Side-chain changes in a minibinder against a Paenibacillus phosphohydrolase

The target is an HD family phosphohydrolase from Paenibacillus, possibly one domain of it: MSVNGEQAVNGLTQLLVKDIVTYEHSIRVGKMAKLMAAYLNFDELQTQKLIAGCCLHDIGKVHIHDSILKKKSSLTQEEWKYMKCHAFFGVQMAIMEGITDQDVIDTIHYHHERWDGTGYPSGLKGNDIPVYARICSILDAFDCMISDRPYKKGMSIQHAREELLNQSYSQFDGHYVQVFLTIQDMILEHIQRDSVHSFAYHTRAIYHSGIV

The starting binder is a 94-residue helical design: MDENTDYKLQVFLELLSALGKLVRYLKKNFGLSKEDIQMGIDAVLEAGENEELFEIKAKKVIEEIKSKRPIPDVPKLFRKFWVMRRIILAIMKV

Folding the sequences together gives this model.
Amino acid sequence: MSVNGEQAVNGLTQLLVKDIVTYEHSIRVGKMAKLMAAYLNFDELQTQKLIAGCCLHDIGKVHIHDSILKKKSSLTQEEWKYMKCHAFFGVQMAIMEGITDQDVIDTIHYHHERWDGTGYPSGLKGNDIPVYARICSILDAFDCMISDRPYKKGMSIQHAREELLNQSYSQFDGHYVQVFLTIQDMILEHIQRDSVHSFAYHTRAIYHSGIV
Amino acid sequence: MDENTDYKLQVFLELLSALGKLVRYLKKNFGLSKEDIQMGIDAVLEAGENEELFEIKAKKVIEEIKSKRPIPDVPKLFRKFWVMRRIILAIMKV
């Protein structure tokens, strides 16, 4: 794969050891990215870049101290400045792992930019935000909104949809919000159909057939 | 994108998800610490595709963990992690 696949797996493995919740979130965002790419008619290379960037978007959290990363109370202003650095740390980690694809790096770097230019780290606005980062931002936010936490239940699907719509052309590129909402039912059905049986079957077939 | 590439990407994502489930299972059912998991993962990464090296390194990790407490079935689970990683990497070479 042209997007440094082994290096991506090594980075994800570090995240898995560091924080399994963030790892699992990142893989779900990658799964949603695959479906987004299919609906957008991305070619093979574009699809691989979007999936890789989405899977890796939070790898910089490996370098956030657990006292801040797993803090149960509100972060101070200084702690927030440090937490925001995960985008920069993620770029540094991707480079150190040998990831060279600029579209993947840009996704990691800019996935917290906002359409209205009030995001971080650079305050990029509108179409100046790389496309894959604009898509990643939506998928990241959706998964975060619907996911349960130890002290807070996730939003309903309907409330998460309403929030994405309400933040269109403020937080998010509203064009890609509409794409996501169009295919959201397919995304949810696909995730629900991925069973242990289906996983075991495909793993066995791939391993024994020699396809890989 | 053709169906073969689509299928490989699907399996890639499903195997990455399964690695997470395996680690969660190890922590929950055997009480392995973050450091225990790190040692096991390091052994997997260092062995690469070399099965003999994996067996040597895995044995050392298990012996170190066992020096702290009894742990049944842990060797099988690290082997599953090792096999899944090899499949993921093989998919990515194509």
């Amino acid at each position: 794969m042209s997007v440094n696949g082994e290096q991506a797996v090594n980075g994800l493995t570090q995240l898995l050891v560091k924080d399994i919740v963030t790892y699992e979130h990142s893989i779900r965002v990658g799964k949603m990215a695959k479906l987004m790419a299919a609906y957008l008619n991305f070619d093979e290379l574009q699809t691989q870049k979007l999936i890789a960037g989405c899977c890796l978007h939070d790898i910089g959290k490996v370098h956030i101290h657990d006292s801040i990363l797993k803090k149960k109370s509100s972060l101070t202003q200084e702690e927030w400045k440090y937490m925001k650095c995960h985008a920069f740390f993620g770029v540094q980690m991707a480079i150190m792992e040998g990831i060279t694809d600029q579209d993947v790096i840009d996704t990691i770097h800019y996935h917290h930019e906002r359409w209205d230019g009030t995001g971080y780290p650079s305050g990029l606005k509108g179409n100046d935000i790389p496309v894959y980062a604009r898509i990643c931002s939506i998928l990241d936010a959706f998964d975060c909104m619907i996911s349960d936490r130890p002290y807070k239940k996730g939003m309903s699907i309907q409330h998460a949809r309403e929030e994405l719509l309400n933040q269109s052309y403020s937080q998010f590129d509203g064009h890609y919000v509409q794409v996501f909402l169009t295919i959201q039912d397919m995304i949810l059905e696909h995730i629900q159909r991925d069973s242990v049986h289906s996983f075991a079957y495909h793993t066995r077939a791939i391993y024994h057939s020699g396809i890989v | 994108m053709d169906e073969n590439t689509d299928y490989k990407l699907q399996v890639f994502l499903e195997l990455l998800s399964a690695l997470g489930k395996l680690v969660r299972y190890l922590k929950k059912n055997f009480g392995l610490s973050k450091e225990d998991i790190q040692m096991g993962i390091d052994a997997v990464l260092e062995a690469g595709e070399n099965e003999e090296l994996f067996e040597i390194k895995a044995k050392k990790v298990i012996e170190e963990i066992k020096s702290k407490r009894p742990i049944p079935d842990v060797p099988k689970l690290f082997r599953k992690f090792w096999v899944m990683r090899r499949i993921i990497l093989a998919i990515m070479k194509v």

The site is mostly helical. Binder helix 1 lies across target L12, L16, I20, I27 and I51, with charged E24, K31 and K34 alongside, and also reaches F199, H202 and I206 near the target's C-terminus. Helices 2 and 4 add contacts along the target's N-terminal stretch. All structures and binding changes here are computed, and none has been checked by measurement. Each trial changes the parent, meaning the best design so far.

We begin with S17->E in helix 1, where the serine grazes target I27 and K31. The binder is predicted to hold the target just as firmly, and the parent stays. The glutamate forms a salt bridge with K31 but sits near target D194, so attraction and repulsion may cancel.

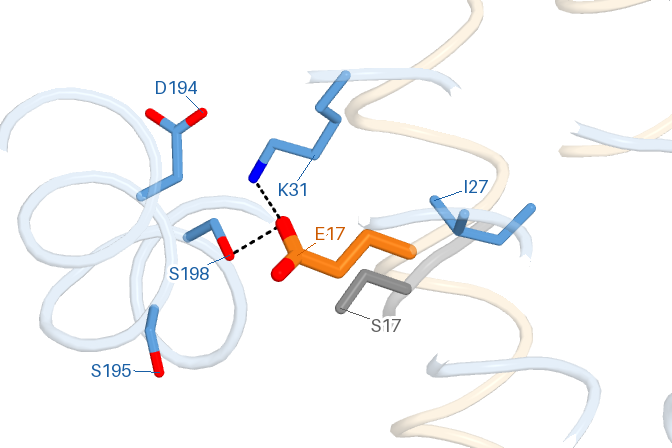
S17->E beside target I27, K31 and D194, with the old side chain gray, the new one orange and target residues blue. Each close-up shows one of several predicted models, with close polar atoms joined by dashes; the discussion ignores those that don't recur across predictions.

Next is G20->F, at a helix 1 glycine lightly touching target L16, I20, Y23 and E24. The variant likely ranks far below the parent as a binder and is dropped. No reliable pose emerges; presumably the helix lies too close to the target to admit a ring.

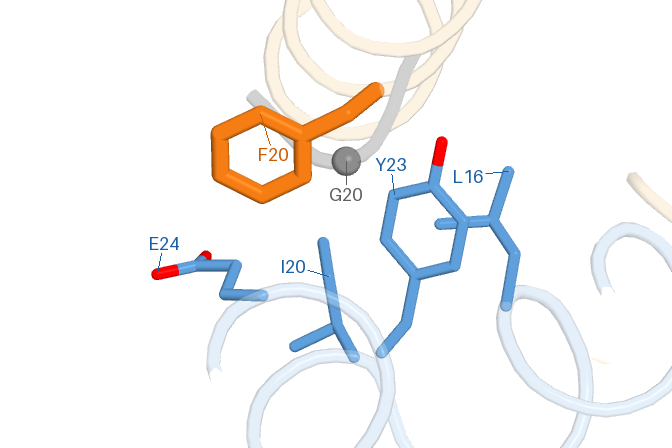
G20->F with target L16, I20, Y23 and E24.

E14->L replaces a helix 1 glutamate close to target D194. Affinity probably rises, and this becomes the parent. The leucine rests against target F199, while binder S17 gains a hydrogen bond to target K31. Trading a repulsive charge for a nonpolar contact is the likely benefit.

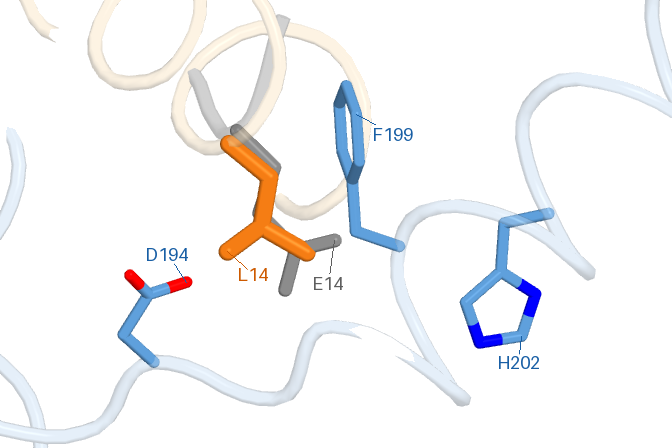
E14->L with target D194, F199 and H202.

In helix 4, R85->Q removes an arginine that forms a salt bridge with target E6 and a hydrogen bond to N10. Modelled binding holds steady, so arginine stays. The glutamine leans on target V9 instead. Perhaps the polar links were worth little more than the contacts with water they displaced.

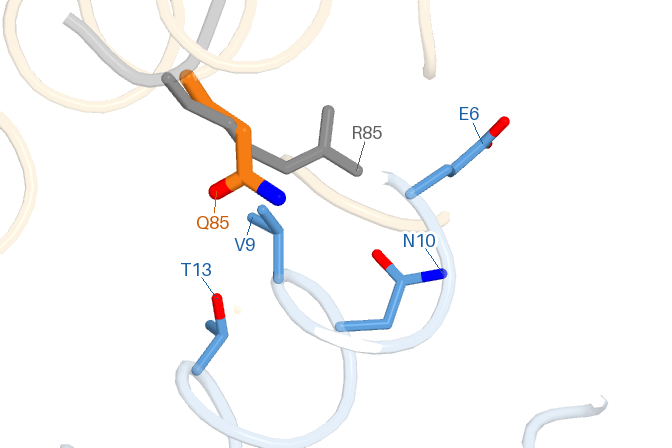
R85->Q with target E6, V9, N10 and T13.

I87->M alters a helix 4 residue lying against target I206 and V212. The predicted grip is unchanged, and so is the parent. Methionine keeps only I206, and binder Y7 loses its hydrogen bond to target H202, which suggests some slack in this region.

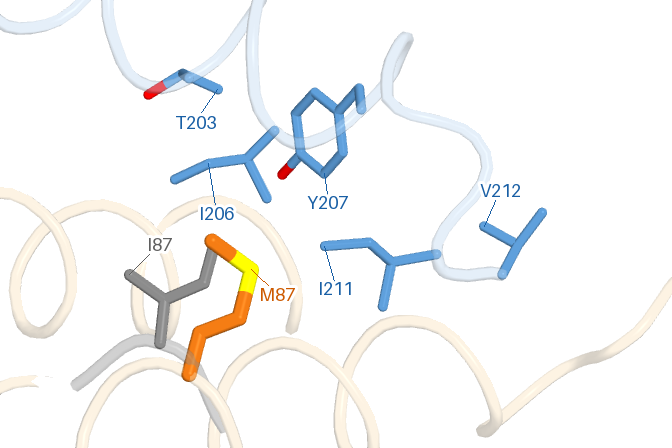
I87->M with target I206, V212 and their neighbors.

K34->R is in binder helix 2. The lysine lies along target K18, hydrogen-bonds to its backbone and pairs with D66, close to K70. The variant likely ranks below the parent and is set aside. Arginine keeps both polar links but loses the packing with K18, and contacts elsewhere loosen, including binder F81 with target T13. Its broader head may fit poorly between the target's lysines.

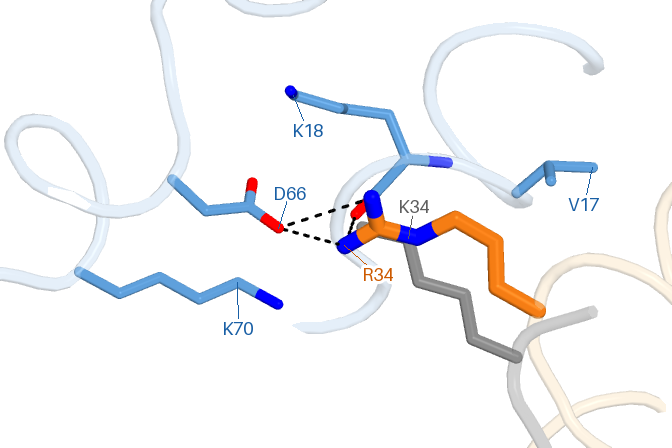
Binder K34->R with target V17, K18, D66 and K70.

F81->M replaces a helix 4 ring nestled against target T13 and L16. Affinity probably sinks, so phenylalanine remains. Methionine finds no lasting contact with the target, suggesting that a flexible chain cannot fill the space as the rigid ring does.

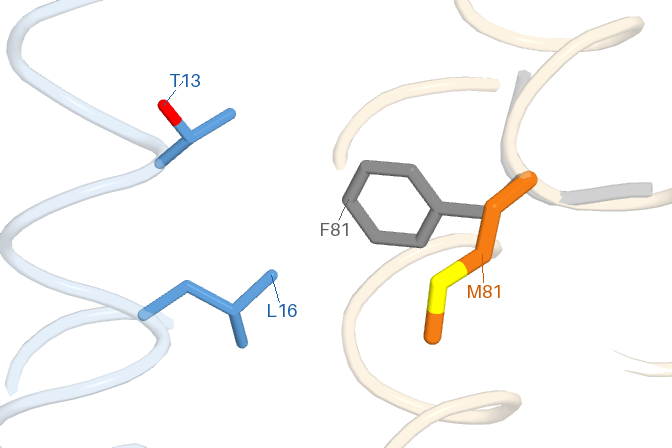
F81->M with target T13 and L16.

I87->L returns to the isoleucine touching target I206 and V212. Computed binding stays level, and the parent stands. Leucine makes no consistent target contact, so taken with the methionine result, this position seems to contribute little.

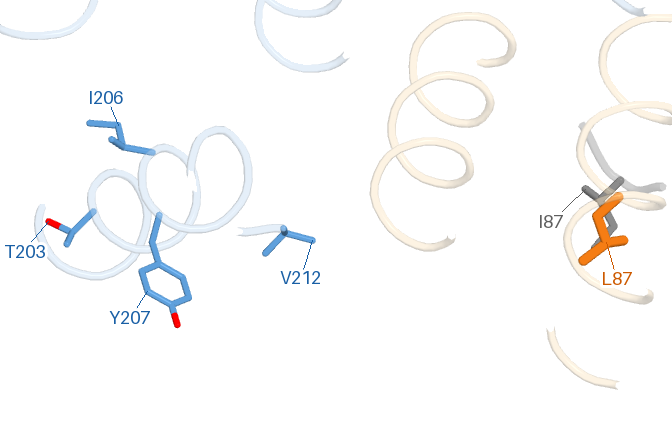
I87->L with target I206, V212 and their neighbors.

Back in helix 1, L15->G removes a side chain resting on target F199. The binder is predicted to hold the target more firmly, and the change is carried forward. Glycine only brushes F199, but binder V11 now meets that ring, A18 reaches target V196 and K8 reaches target I211, while I87 and A90 leave target V212. Glycine usually destabilizes a helix, so I would guess the vacated space lets the target's C-terminal region settle more favorably.

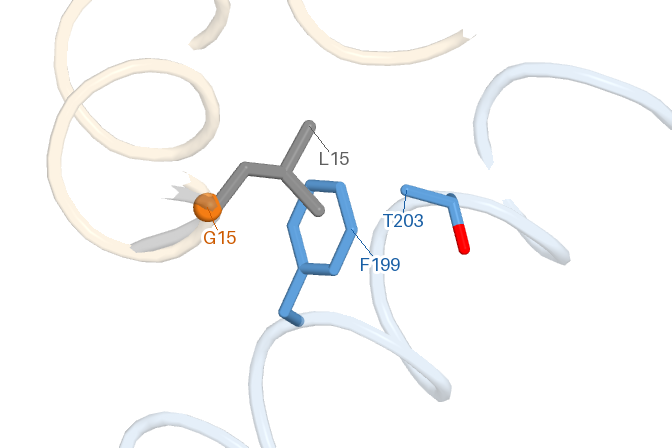
L15->G with target F199 and T203.

L45->A shortens a helix 2 residue at the fringe of target N10 and T13. The variant likely ranks alongside the parent and is not kept. Alanine has no persistent target contact, and the leucine apparently had little to lose.

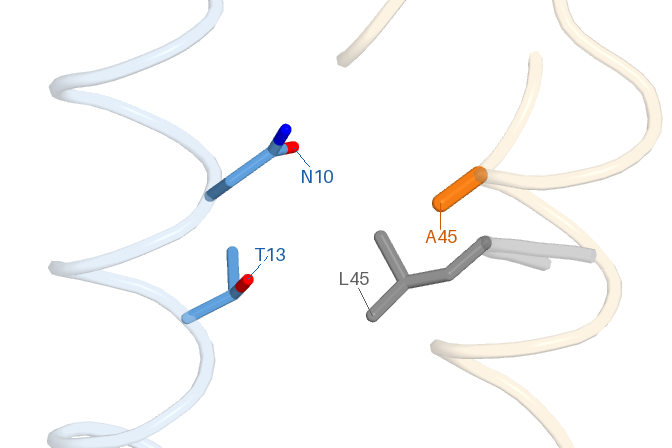
L45->A with target N10 and T13.

K21->Q changes a helix 1 lysine lying against target V196. Affinity probably stays level, so lysine is retained. Glutamine keeps that contact and adds a hydrogen bond to the V196 backbone, which may merely replace one made with water.

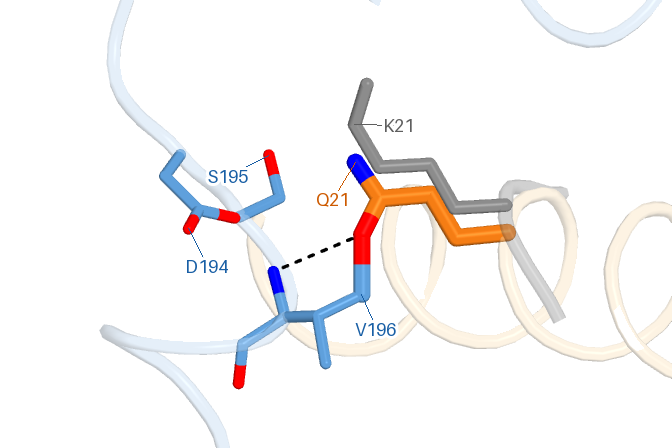
K21->Q with target D194, S195 and V196.

G20->F is now made in the current parent, where the glycine still skims target L16, I20, Y23 and E24. Modelled binding drops sharply, and glycine stays. The ring does contact I20, Y23 and E24, but the pose shifts and binder Y7 loses target H202 and I206. As before, the likeliest explanation is lack of room.

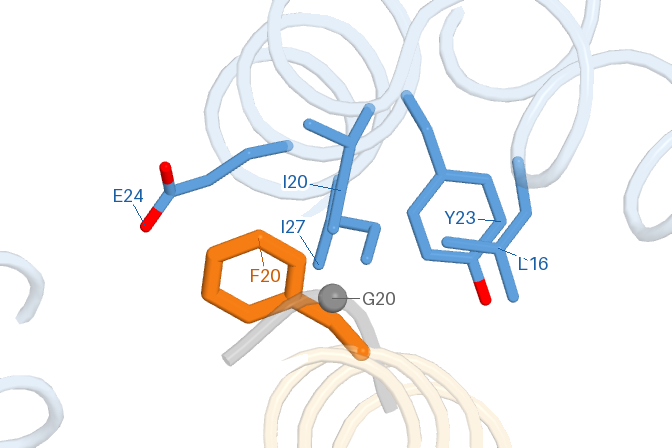
G20->F with target L16, I20, Y23, E24 and I27.

With S17->T, the residue replaced is a serine now hydrogen-bonded to target K31. The binder is expected to hold on just as firmly, and serine is kept. Threonine makes the same bond, and its extra methyl seems to matter little.

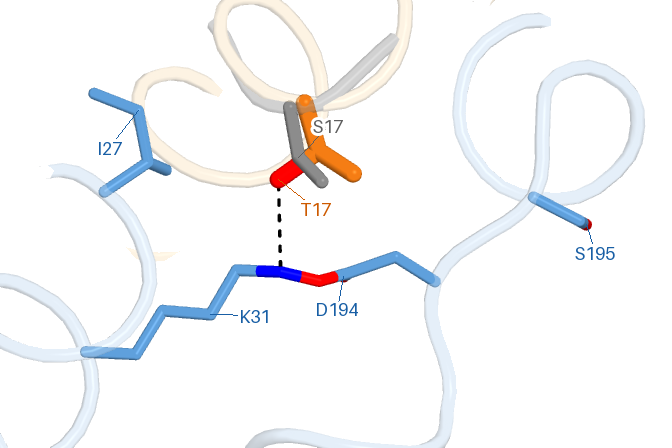
S17->T with target I27, K31, D194 and S195.

K8->R swaps a helix 1 lysine that touches target I211. The variant likely ranks level with the parent, which stays. Arginine touches I211 too, plausibly because either side chain offers a long nonpolar stem.

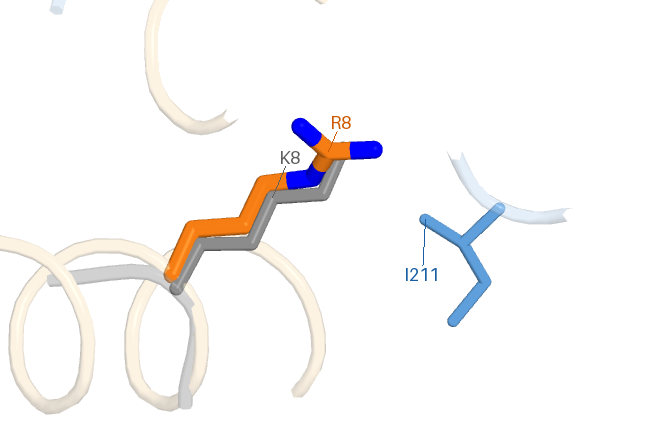
K8->R with target I211.

At the end of helix 4, M92->K replaces a methionine that now just grazes target M1. Affinity probably rises, giving a new parent. The lysine forms a salt bridge and a backbone-to-backbone hydrogen bond with target E6, and lies along V9. The pose also shifts: binder T5 gains a hydrogen bond to target E44, binder L16 meets target L12 and Y23, and binder Y7 leaves target H202 and I206. The charge pair likely helps, though its effect cannot be separated from the repositioning.

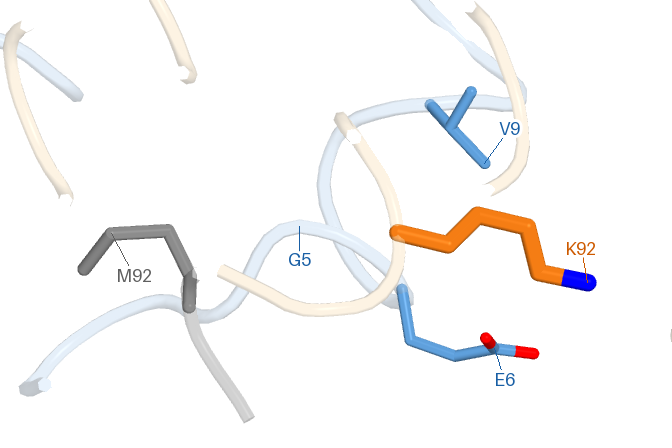
M92->K with target G5, E6 and V9, the old binder laid onto the new pose.

L14->M changes a helix 1 leucine that, in this pose, only brushes target H202, A205 and I206. Computed binding holds steady, and leucine stays. Methionine settles against A205 without evident gain, consistent with the earlier benefit here coming largely from removing the acid.

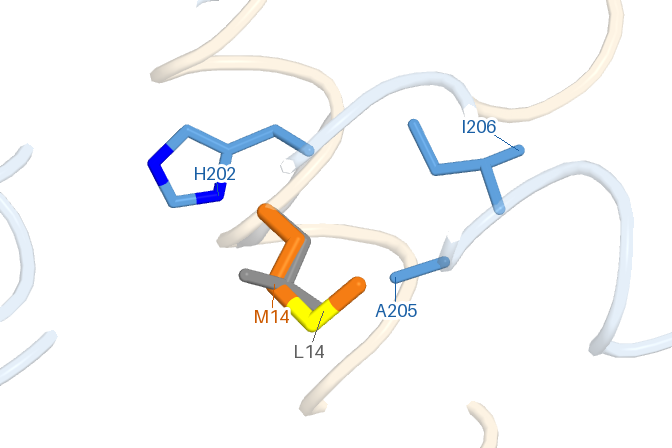
L14->M with target H202, A205 and I206.

The best design carries E14->L, L15->G and M92->K, and is predicted to bind far better than the start, with a confidently modelled interface: MDENTDYKLQVFLLGLSALGKLVRYLKKNFGLSKEDIQMGIDAVLEAGENEELFEIKAKKVIEEIKSKRPIPDVPKLFRKFWVMRRIILAIKKV

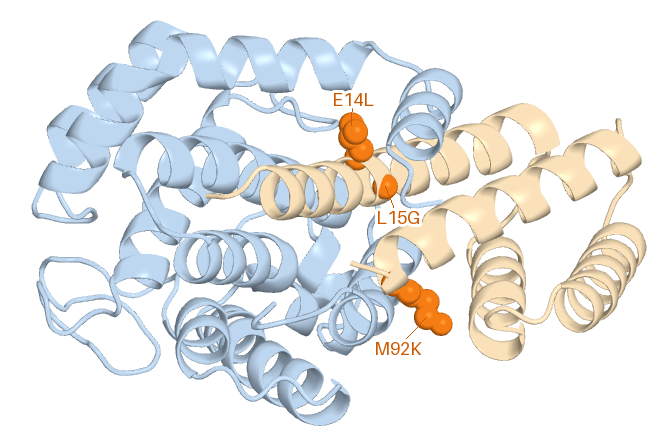
The final complex, target pale blue and binder pale orange, with side chains that differ from the start as orange spheres.

For this target, the predictions favor a close-lying helix 1 with a nonpolar face. Binder L9, L13, L16 and V23 cover the surface running from target I51 through I27 to L16 and I20, while binder K21, L22, Y25 and K80 gather around target F199 in the final pose. Most of these were never varied, so their importance is inferred from the structure. Among tested binder positions, the predictions favor glycine at 20, glycine over leucine at 15, and an uncharged, nonpolar residue at 14.

Beyond helix 1, they favor lysine at binder 34, paired with target D66, and lysine at 92, paired with target E6. Phenylalanine beats methionine at 81, though that was tested before the final pose shift. Positions 8, 17, 21, 45, 85 and 87 tolerate the changes tried, and a new polar contact there does not by itself improve predicted binding. The things to avoid are arginine at 34, an unpaired acid near target D194 and, above all, a bulky ring at 20.